# Editing a minibinder against a Brassiceae zinc-binding domain protein

The starting design was a 66-residue minibinder with two helices joined by a serine-rich linker, and it had no reliably predicted position on its target. That target was a reverse transcriptase zinc-binding domain-containing protein from Brassiceae, possibly just one domain of it. All structures and effects here came from comparing predicted interfaces, and none was measured.

Target: MWVANYDRLPTRARLAGWGMLISPTCVFYSRSDETRDHLMFVCEFSQEVWKEVLLRCQSPSTLLTTWSELLSWIRSSPCKKLTLLRKLASQTIVFHLWKQRNNLMHNQISVSPGSVFYAIDKDLRNIISAKRSSKHFQSLMLIWLR

Starting design: DDDDDDYDDILKALLERFIKYMQAYVKKYSRKGSSSSSSDSSVVKILNLWASNVILVFLFAYLARL

The predicted pose of the binder on its target:
Amino acid sequence: MWVANYDRLPTRARLAGWGMLISPTCVFYSRSDETRDHLMFVCEFSQEVWKEVLLRCQSPSTLLTTWSELLSWIRSSPCKKLTLLRKLASQTIVFHLWKQRNNLMHNQISVSPGSVFYAIDKDLRNIISAKRSSKHFQSLMLIWLR
Amino acid sequence: DDDDDDYDDILKALLERFIKYMQAYVKKYSRKGSSSSSSDSSVVKILNLWASNVILVFLFAYLARL
Repeated sequence: MWVANYDRLPTRARLAGWGMLISPTCVFYSRSDETRDHLMFVCEFSQEVWKEVLLRCQSPSTLLTTWSELLSWIRSSPCKKLTLLRKLASQTIVFHLWKQRNNLMHNQISVSPGSVFYAIDKDLRNIISAKRSSKHFQSLMLIWLR
Repeated sequence: DDDDDDYDDILKALLERFIKYMQAYVKKYSRKGSSSSSSDSSVVKILNLWASNVILVFLFAYLARL
């Protein structure tokens, strides 16, 4: 199945390689081809969002440039509590970056990296609050909010 | 222990919410092409929307396996 392999994500660069009449450049700042890793990690827009998320996850000096590095970062966490936070944050930021790429690409709506982070923060606070009866989720709010 | 169960429940809820968002997004832009004034870009948008749904479902399922 074409979509069973994560290396085959239909970024703009991948679509251009399939002969689609579409520019392969990333829609955020239009500086490089829109590959999966560029869109999620390498693009300056995405790096600005990741910087804030990584600070909240107690990893301010971490640099993530590939999907493999993201998975290693989650697996290398020092405790179950931080593993859970890294998983939740990773899912949330990937969703919001992809949502922002779709909005910019299809609606030509541009928002700042700070606005994207605000949406991520709101999502994570809602997720953690909804599970506050769990012992691990109670302490996650303390870490996320400082 | 029950930590994995709590995480699985949240991942399932996030995946369901994401799927609903992407289904609504695809539906919105599939109907938007009915005006025909932007038919070339509409084909690209529809293909990209459909592919975006499949990709993000795959990515979230992959993250859940960690």

Each variant was built on the best design so far, called the reference, and its edits were kept only if it became the new reference. Edited residues belong to the binder, and the partners they touch belong to the target.

## D6->G/Y62->F

The first variant removed a charge from helix 1 and a hydroxyl from helix 2, where neither old residue had dependable contacts. The calculation was indifferent, so the starting design remained the reference. G6 grazed K131 and F62 rested on L71, apparently too little to matter.

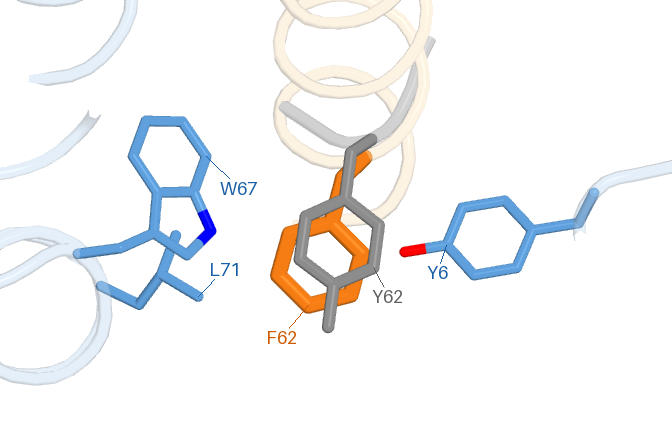
Y62->F beside target Y6, W67 and L71, with the old side chain gray, the new one orange and target residues blue. These views use one predicted model apiece and draw its polar contacts as dashes; the description keeps to bonds found in a majority of the models.

## S52->T/F60->L

Both edits lay in helix 2, still without established partners. This variant was a far better predicted binder and became the reference. L60 packed against Q91 and V94, while T52 only brushed W98 and N102. Leucine may have fitted where a rigid ring could not, though the two edits were not separated.

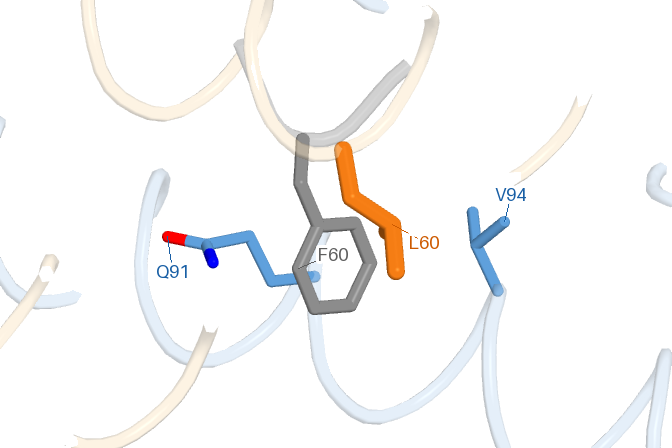
F60->L near target Q91 and V94, with the old binder laid onto the new pose.

## I10->V/F18->Q/V44->A/N53->S

In helix 1, I10 had touched L84, L88, I127 and F137, and F18 had touched Q91, T92 and F95. In helix 2, V44 had no steady partner, and N53 had packed and hydrogen-bonded with W98.

The calculation favored the set, making it the reference. In a shifted pose, V10 traded L84 for K131, S53 preserved both interactions with W98, and A44 stayed free. Q18 kept F95 and added a hydrogen bond to the backbone of Q91. That bond, impossible for a phenyl ring, was one plausible contributor.

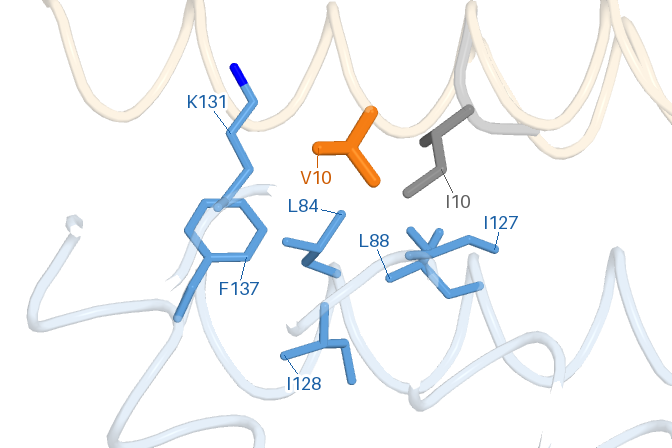
I10->V among target L84, L88, I127, K131 and F137.

## Y25->L/K45->L

Y25 in helix 1 had packed on W98 and N102 and hydrogen-bonded to N102 and N103. K45 in helix 2 had leaned on H106. The double edit was predicted to be tolerated, without displacing the reference. L25 retained only W98, and L45 skimmed M105 and H106. New contacts from binder L49 and T52 to W98 may have offset the lost bonds.

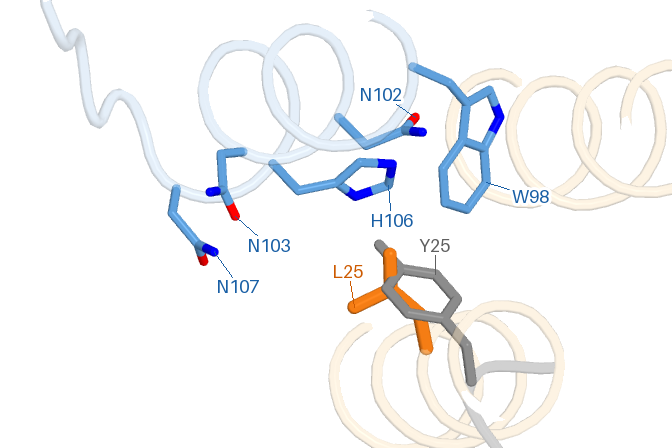
Y25->L beside target W98, N102 and N103.

## Y7->D/D40->S/L49->A/L63->I

Y7 in helix 1 had lain against K80, K81, L84 and F137, while D40 had grazed the target's Y6. In helix 2, L49 had covered N102 and H106, and L63 had met W67, S90 and Q91.

Together, the edits were expected to hurt. The pose shifted, and I63 added I74 and K87. However, D7 packed only on L84, with a hydrogen bond to H136, A49 scarcely reached H106, and S40 had no partner. Shrinking two packing residues probably outweighed the gains.

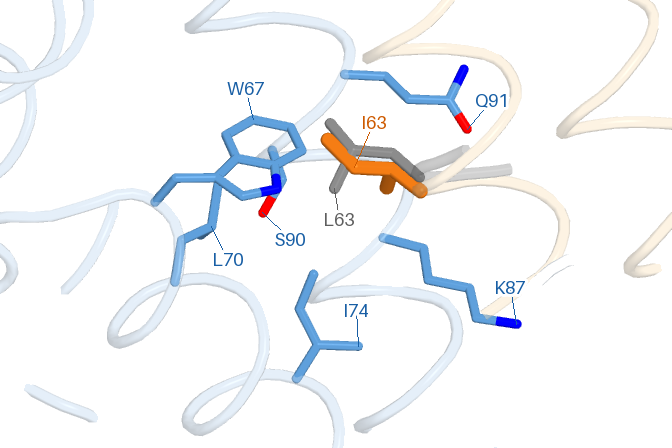
L63->I near target W67, I74, K87, S90 and Q91, with the old binder laid onto the new pose.

## N48->D/L59->M

In helix 2, N48 had hydrogen-bonded to R101, and L59 had packed on R36 and W67. The pair was predicted to be advantageous and became the reference. With a shift in pose, D48 formed a salt bridge to R101, and M59 additionally reached M40, F41 and V94. Either could have helped: a carboxylate complements arginine, and flexible methionine can extend into a hydrophobic recess.

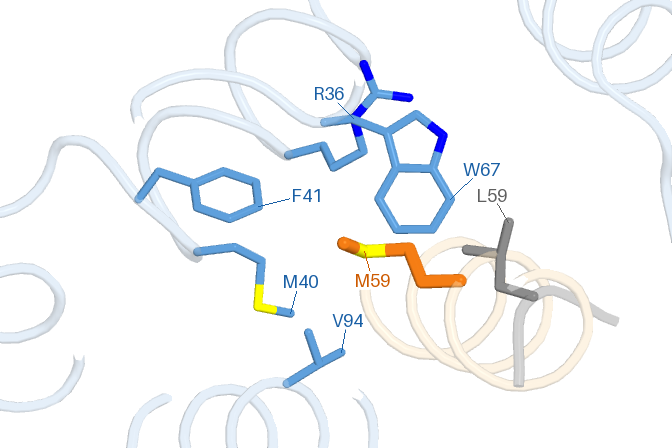
L59->M among target R36, M40, F41, W67 and V94.

## D1->Q/D6->Y/M59->L/L66->V

D1 had been free, D6 had formed a salt bridge with K131, and M59 had occupied its recess. The terminal L66 had packed on I74 and K87, with a backbone hydrogen bond to K87.

The variant was predicted to bind far more weakly. It adopted a different pose, with Q1 and Y6 unengaged, L59 on Q91, and V66 on L84, K131 and F137. Altering three contact residues at once may have destabilized the earlier arrangement.

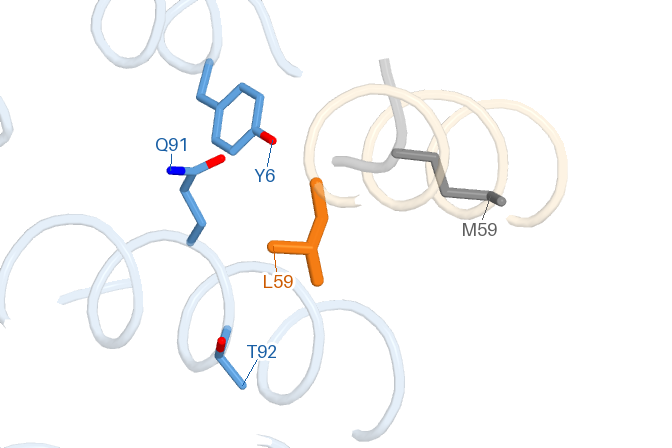
M59->L near target Y6, Q91 and T92, with the old binder laid onto the new pose.

## Y7->E/A44->M

Y7 had spanned K80, K81, L84, H136 and F137, whereas A44 had no steady contact. The calculation strongly disfavored this pair, and no reliable pose emerged. As with aspartate earlier, an acid near two lysines seemed a poor substitute for a broad aromatic surface, although M44 could also have contributed.

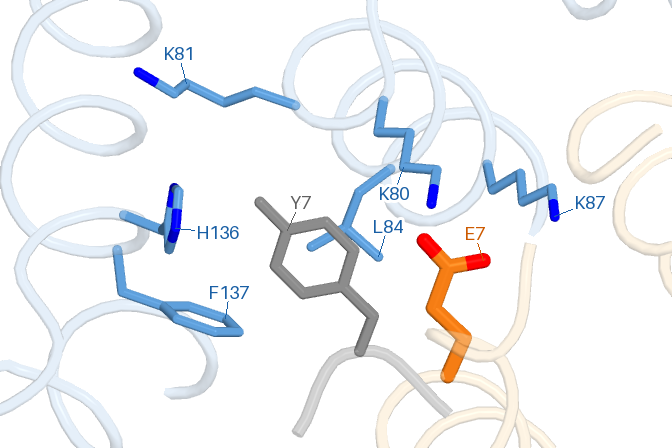
Y7->E near target K80, K81, L84, H136 and F137, with the variant laid onto the earlier design's pose.

## Q18->Y/L49->N

Q18 had bonded to the Q91 backbone and touched F95, and L49 had covered N102 and H106. The result was a poorer predicted binder. Y18 packed on T92 and F95 and bonded to D123, while N49 kept only H106. The new contacts may not have repaid the loss of the backbone bond and of leucine's packing.

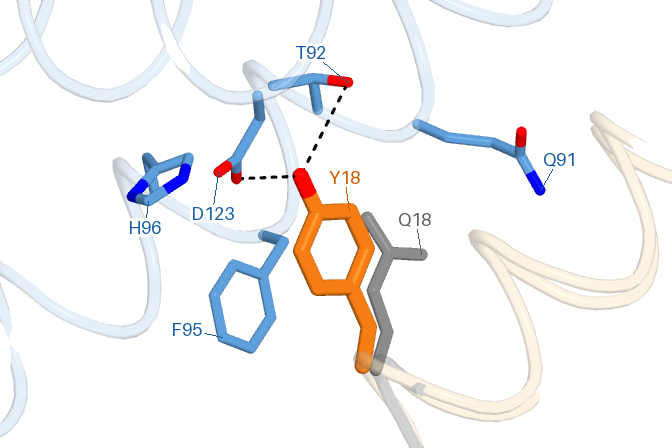
Q18->Y beside target Q91, T92, F95 and D123.

## Y29->P/L56->W

Y29, late in helix 1, had packed on H106 and N107 and bonded to N107. L56 in helix 2 had sat against V94, F95 and W98. These edits were predicted to be severely damaging. The pose shifted, P29 lost contact, and W56 no longer reached W98. Proline lacks the amide hydrogen a helix needs, and tryptophan may have been too bulky for the middle of the interface.

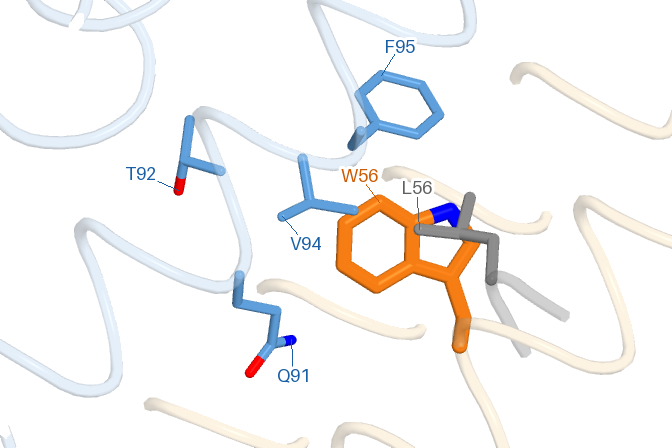
L56->W near target V94 and F95, with the old binder laid onto the new pose.

## I19->M/K45->I

I19 in helix 1 had no steady partner, and K45 had touched H106. Weaker binding was predicted. M19 remained free and I45 still touched H106, so the local contacts offered no explanation. Farther away, binder Y62 and A64 lost hydrogen bonds to R75 and Q91, respectively.

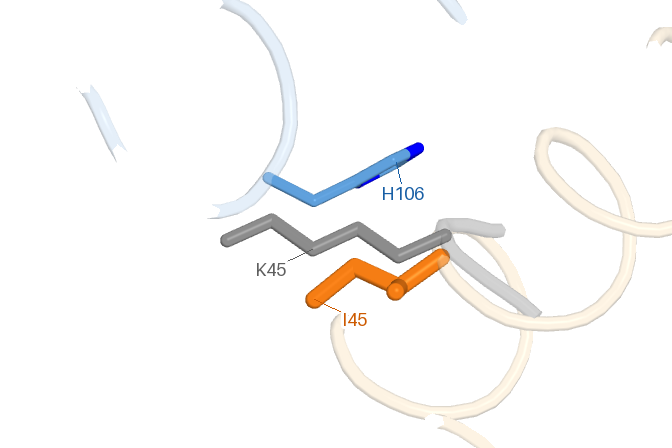
K45->I beside target H106, with the old binder laid onto the new pose.

## Q18->R/Y21->K

These helix 1 neighbors had shared F95, with Q18 also bonding to Q91 and Y21 also covering W98 and K99. The substitutions were expected to hurt badly. In a shifted pose, R18 kept F95 and formed a salt bridge with D123, but K21 held only F95. Lost aromatic packing and the missing backbone bond probably outweighed the charge pair.

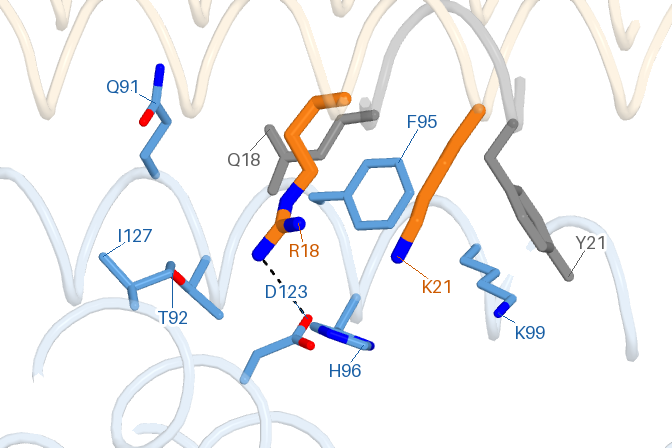
Q18->R/Y21->K near target Q91, F95, K99 and D123.

## K45->V/Y62->W

K45 had rested on H106, while Y62 had packed on W67 and L71 and hydrogen-bonded to R75. The calculation disfavored this variant. Both new residues kept the packing partners, but W62 made no bond to R75. That loss may have mattered, as may a β-branched residue at 45, since valine and isoleucine both appeared in poorer variants whereas leucine did not.

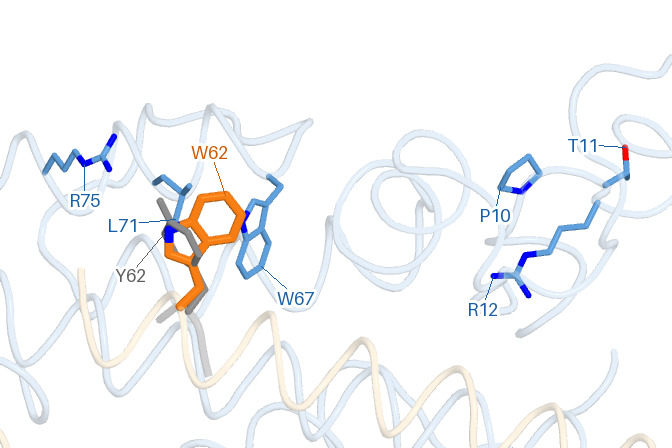
Y62->W beside target W67, L71 and R75.

## D2->N/L66->A

At the binder's two ends, D2 had been free and L66 had held I74 and K87. This variant was a much poorer predicted binder. N2 stayed free, while A66 made only glancing contact with L71, I74 and K87 and lost the backbone bond. The likelier cause was therefore the loss of leucine as a terminal anchor.

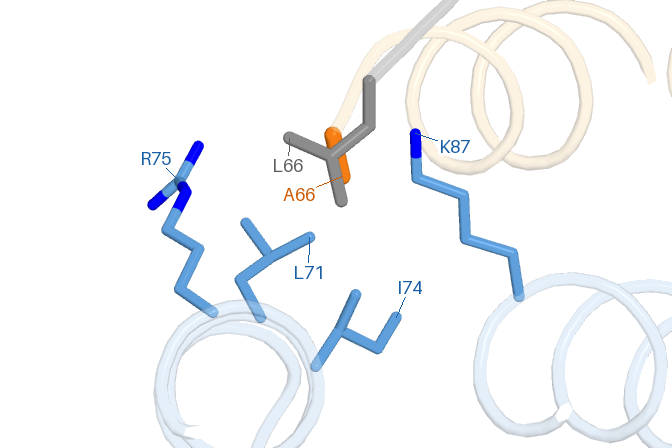
L66->A near target L71, I74 and K87.

## E16->S/M59->V

E16 in helix 1 had no steady partner, while M59 had reached R36, M40, F41, W67 and V94. Predicted binding weakened sharply. The pose shifted, S16 remained unengaged, and V59 touched only W67. Like leucine, valine seemed to lack the reach this recess required.

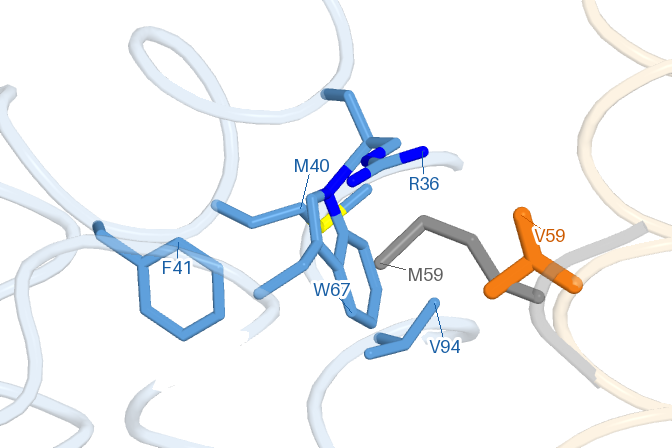
M59->V among target R36, M40, F41, W67 and V94.

## L14->F/I19->L

In helix 1, L14 had packed on Q91 and I127, and I19 had been free. The pair was strongly disfavored by the calculation. The binder took a different pose, in which F14 had no steady partner and L19 met R8. A phenyl ring may have been too large for leucine's former site.

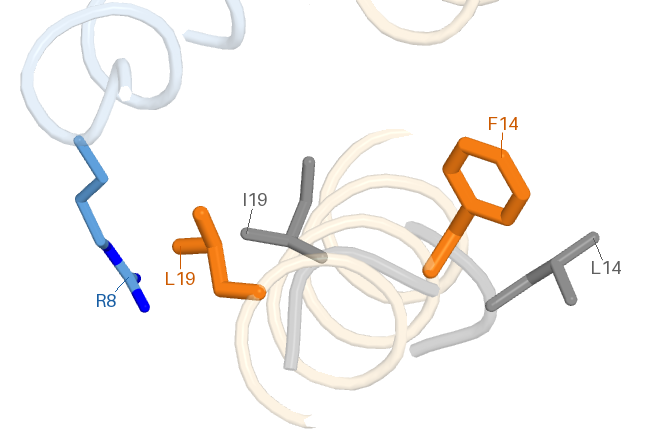
L14->F/I19->L with target R8, the old binder laid onto the new pose.

## L15->M/L63->Q

L15 had only skimmed Q91, whereas L63 had packed on W67, S90 and Q91. These changes were predicted to be highly damaging. M15 still skimmed Q91, but the pose shifted and Q63 met the target's W2 instead. A polar amide was probably ill suited to the site against W67.

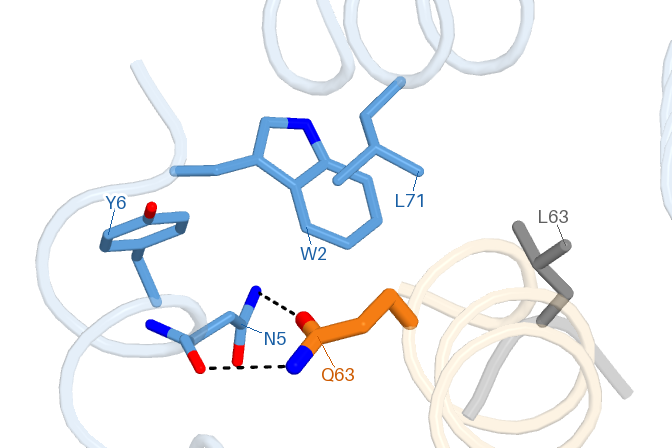
L63->Q near target W2, N5, Y6 and L71, with the old binder laid onto the new pose.

## L11->E/I19->A/L60->F/Y62->V

L11 in helix 1 had packed on L84, K87 and L88, and I19 had been free. L60 had touched Q91 and V94, and Y62 had engaged W67, L71 and R75.

The combination was predicted to bind much more weakly. In a shifted pose, E11 formed a salt bridge with K87, A19 stayed free, F60 only brushed Q91, and V62 kept L71 alone. One charge pair apparently could not replace packing at three sites.

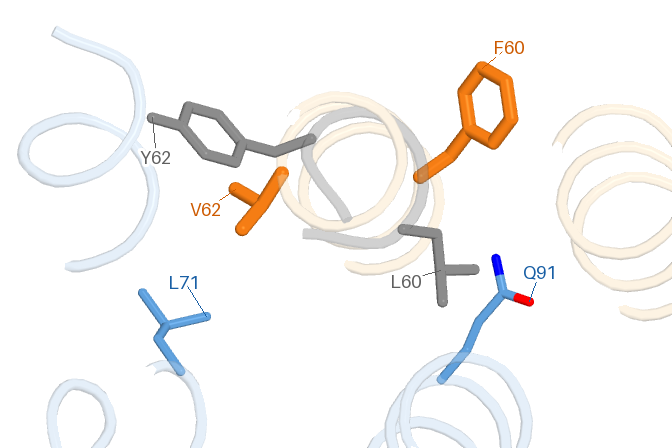
Y62->V/L60->F near target L71 and Q91, with the old binder laid onto the new pose.

## Y25->F/L49->A

Y25 had packed on W98 and N102 and bonded to N102 and N103, while L49 had covered N102 and H106. The edits were expected to hurt greatly. F25 packed on W98, N102 and H106 without hydrogen bonds, and A49 hardly reached H106. Because those bonds had also vanished in the tolerated leucine variant, the truncation at 49, alone or combined with their loss, was the likelier cause.

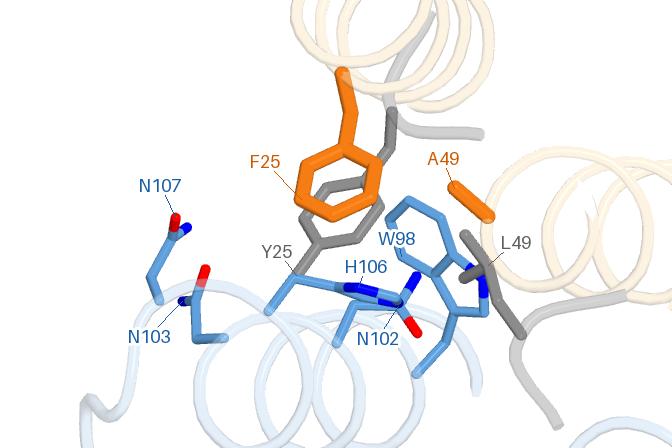
Y25->F/L49->A beside target W98, N102, N103 and H106.

## The final design and what the target wants

The best design was the reference established by N48->D/L59->M, which also carried S52->T/F60->L and I10->V/F18->Q/V44->A/N53->S. It was a far better predicted binder than the start, with a confidently modelled interface.

Final design: DDDDDDYDDVLKALLERQIKYMQAYVKKYSRKGSSSSSSDSSVAKILDLWATSVILVFMLAYLARL

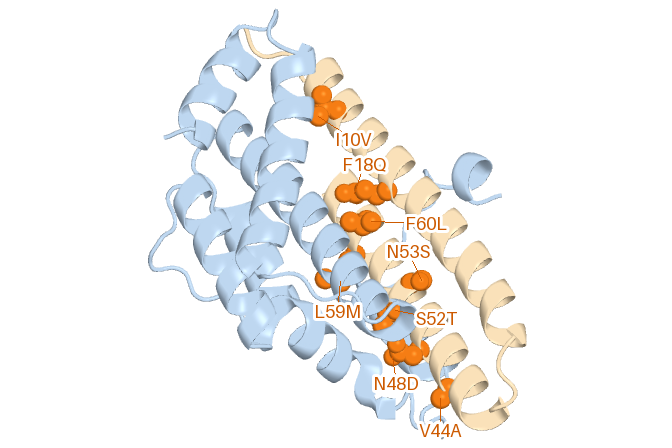
The final complex, with the target pale blue, the binder pale orange and side chains that differ from the start as orange spheres.

The predictions favored two helices presenting closely fitted hydrophobic side chains, though grouped edits left each position's share uncertain. On binder helix 1, they favored aromatic Y7 against target L84 and F137, aliphatic V10, L11 and L14 along the L88 and I127 surface, and tyrosines at 21 and 29 against W98 and H106, respectively. On helix 2 and the tail, they favored long, flexible M59 reaching target M40 and F41, with leucines at 49, 56, 60, 63 and 66.

The favored polar groups had specific partners: binder D48 with target R101, D6 with K131, Q18 with the Q91 backbone, S53 with W98, and Y62 with R75. The predictions argued against truncating 49, 59 or 66, adding bulky rings at 14, 56 or 60, and placing proline at 29. They also disfavored charged or polar replacements for the packing residues at 7, 11, 21 and 63, even when a new salt bridge formed.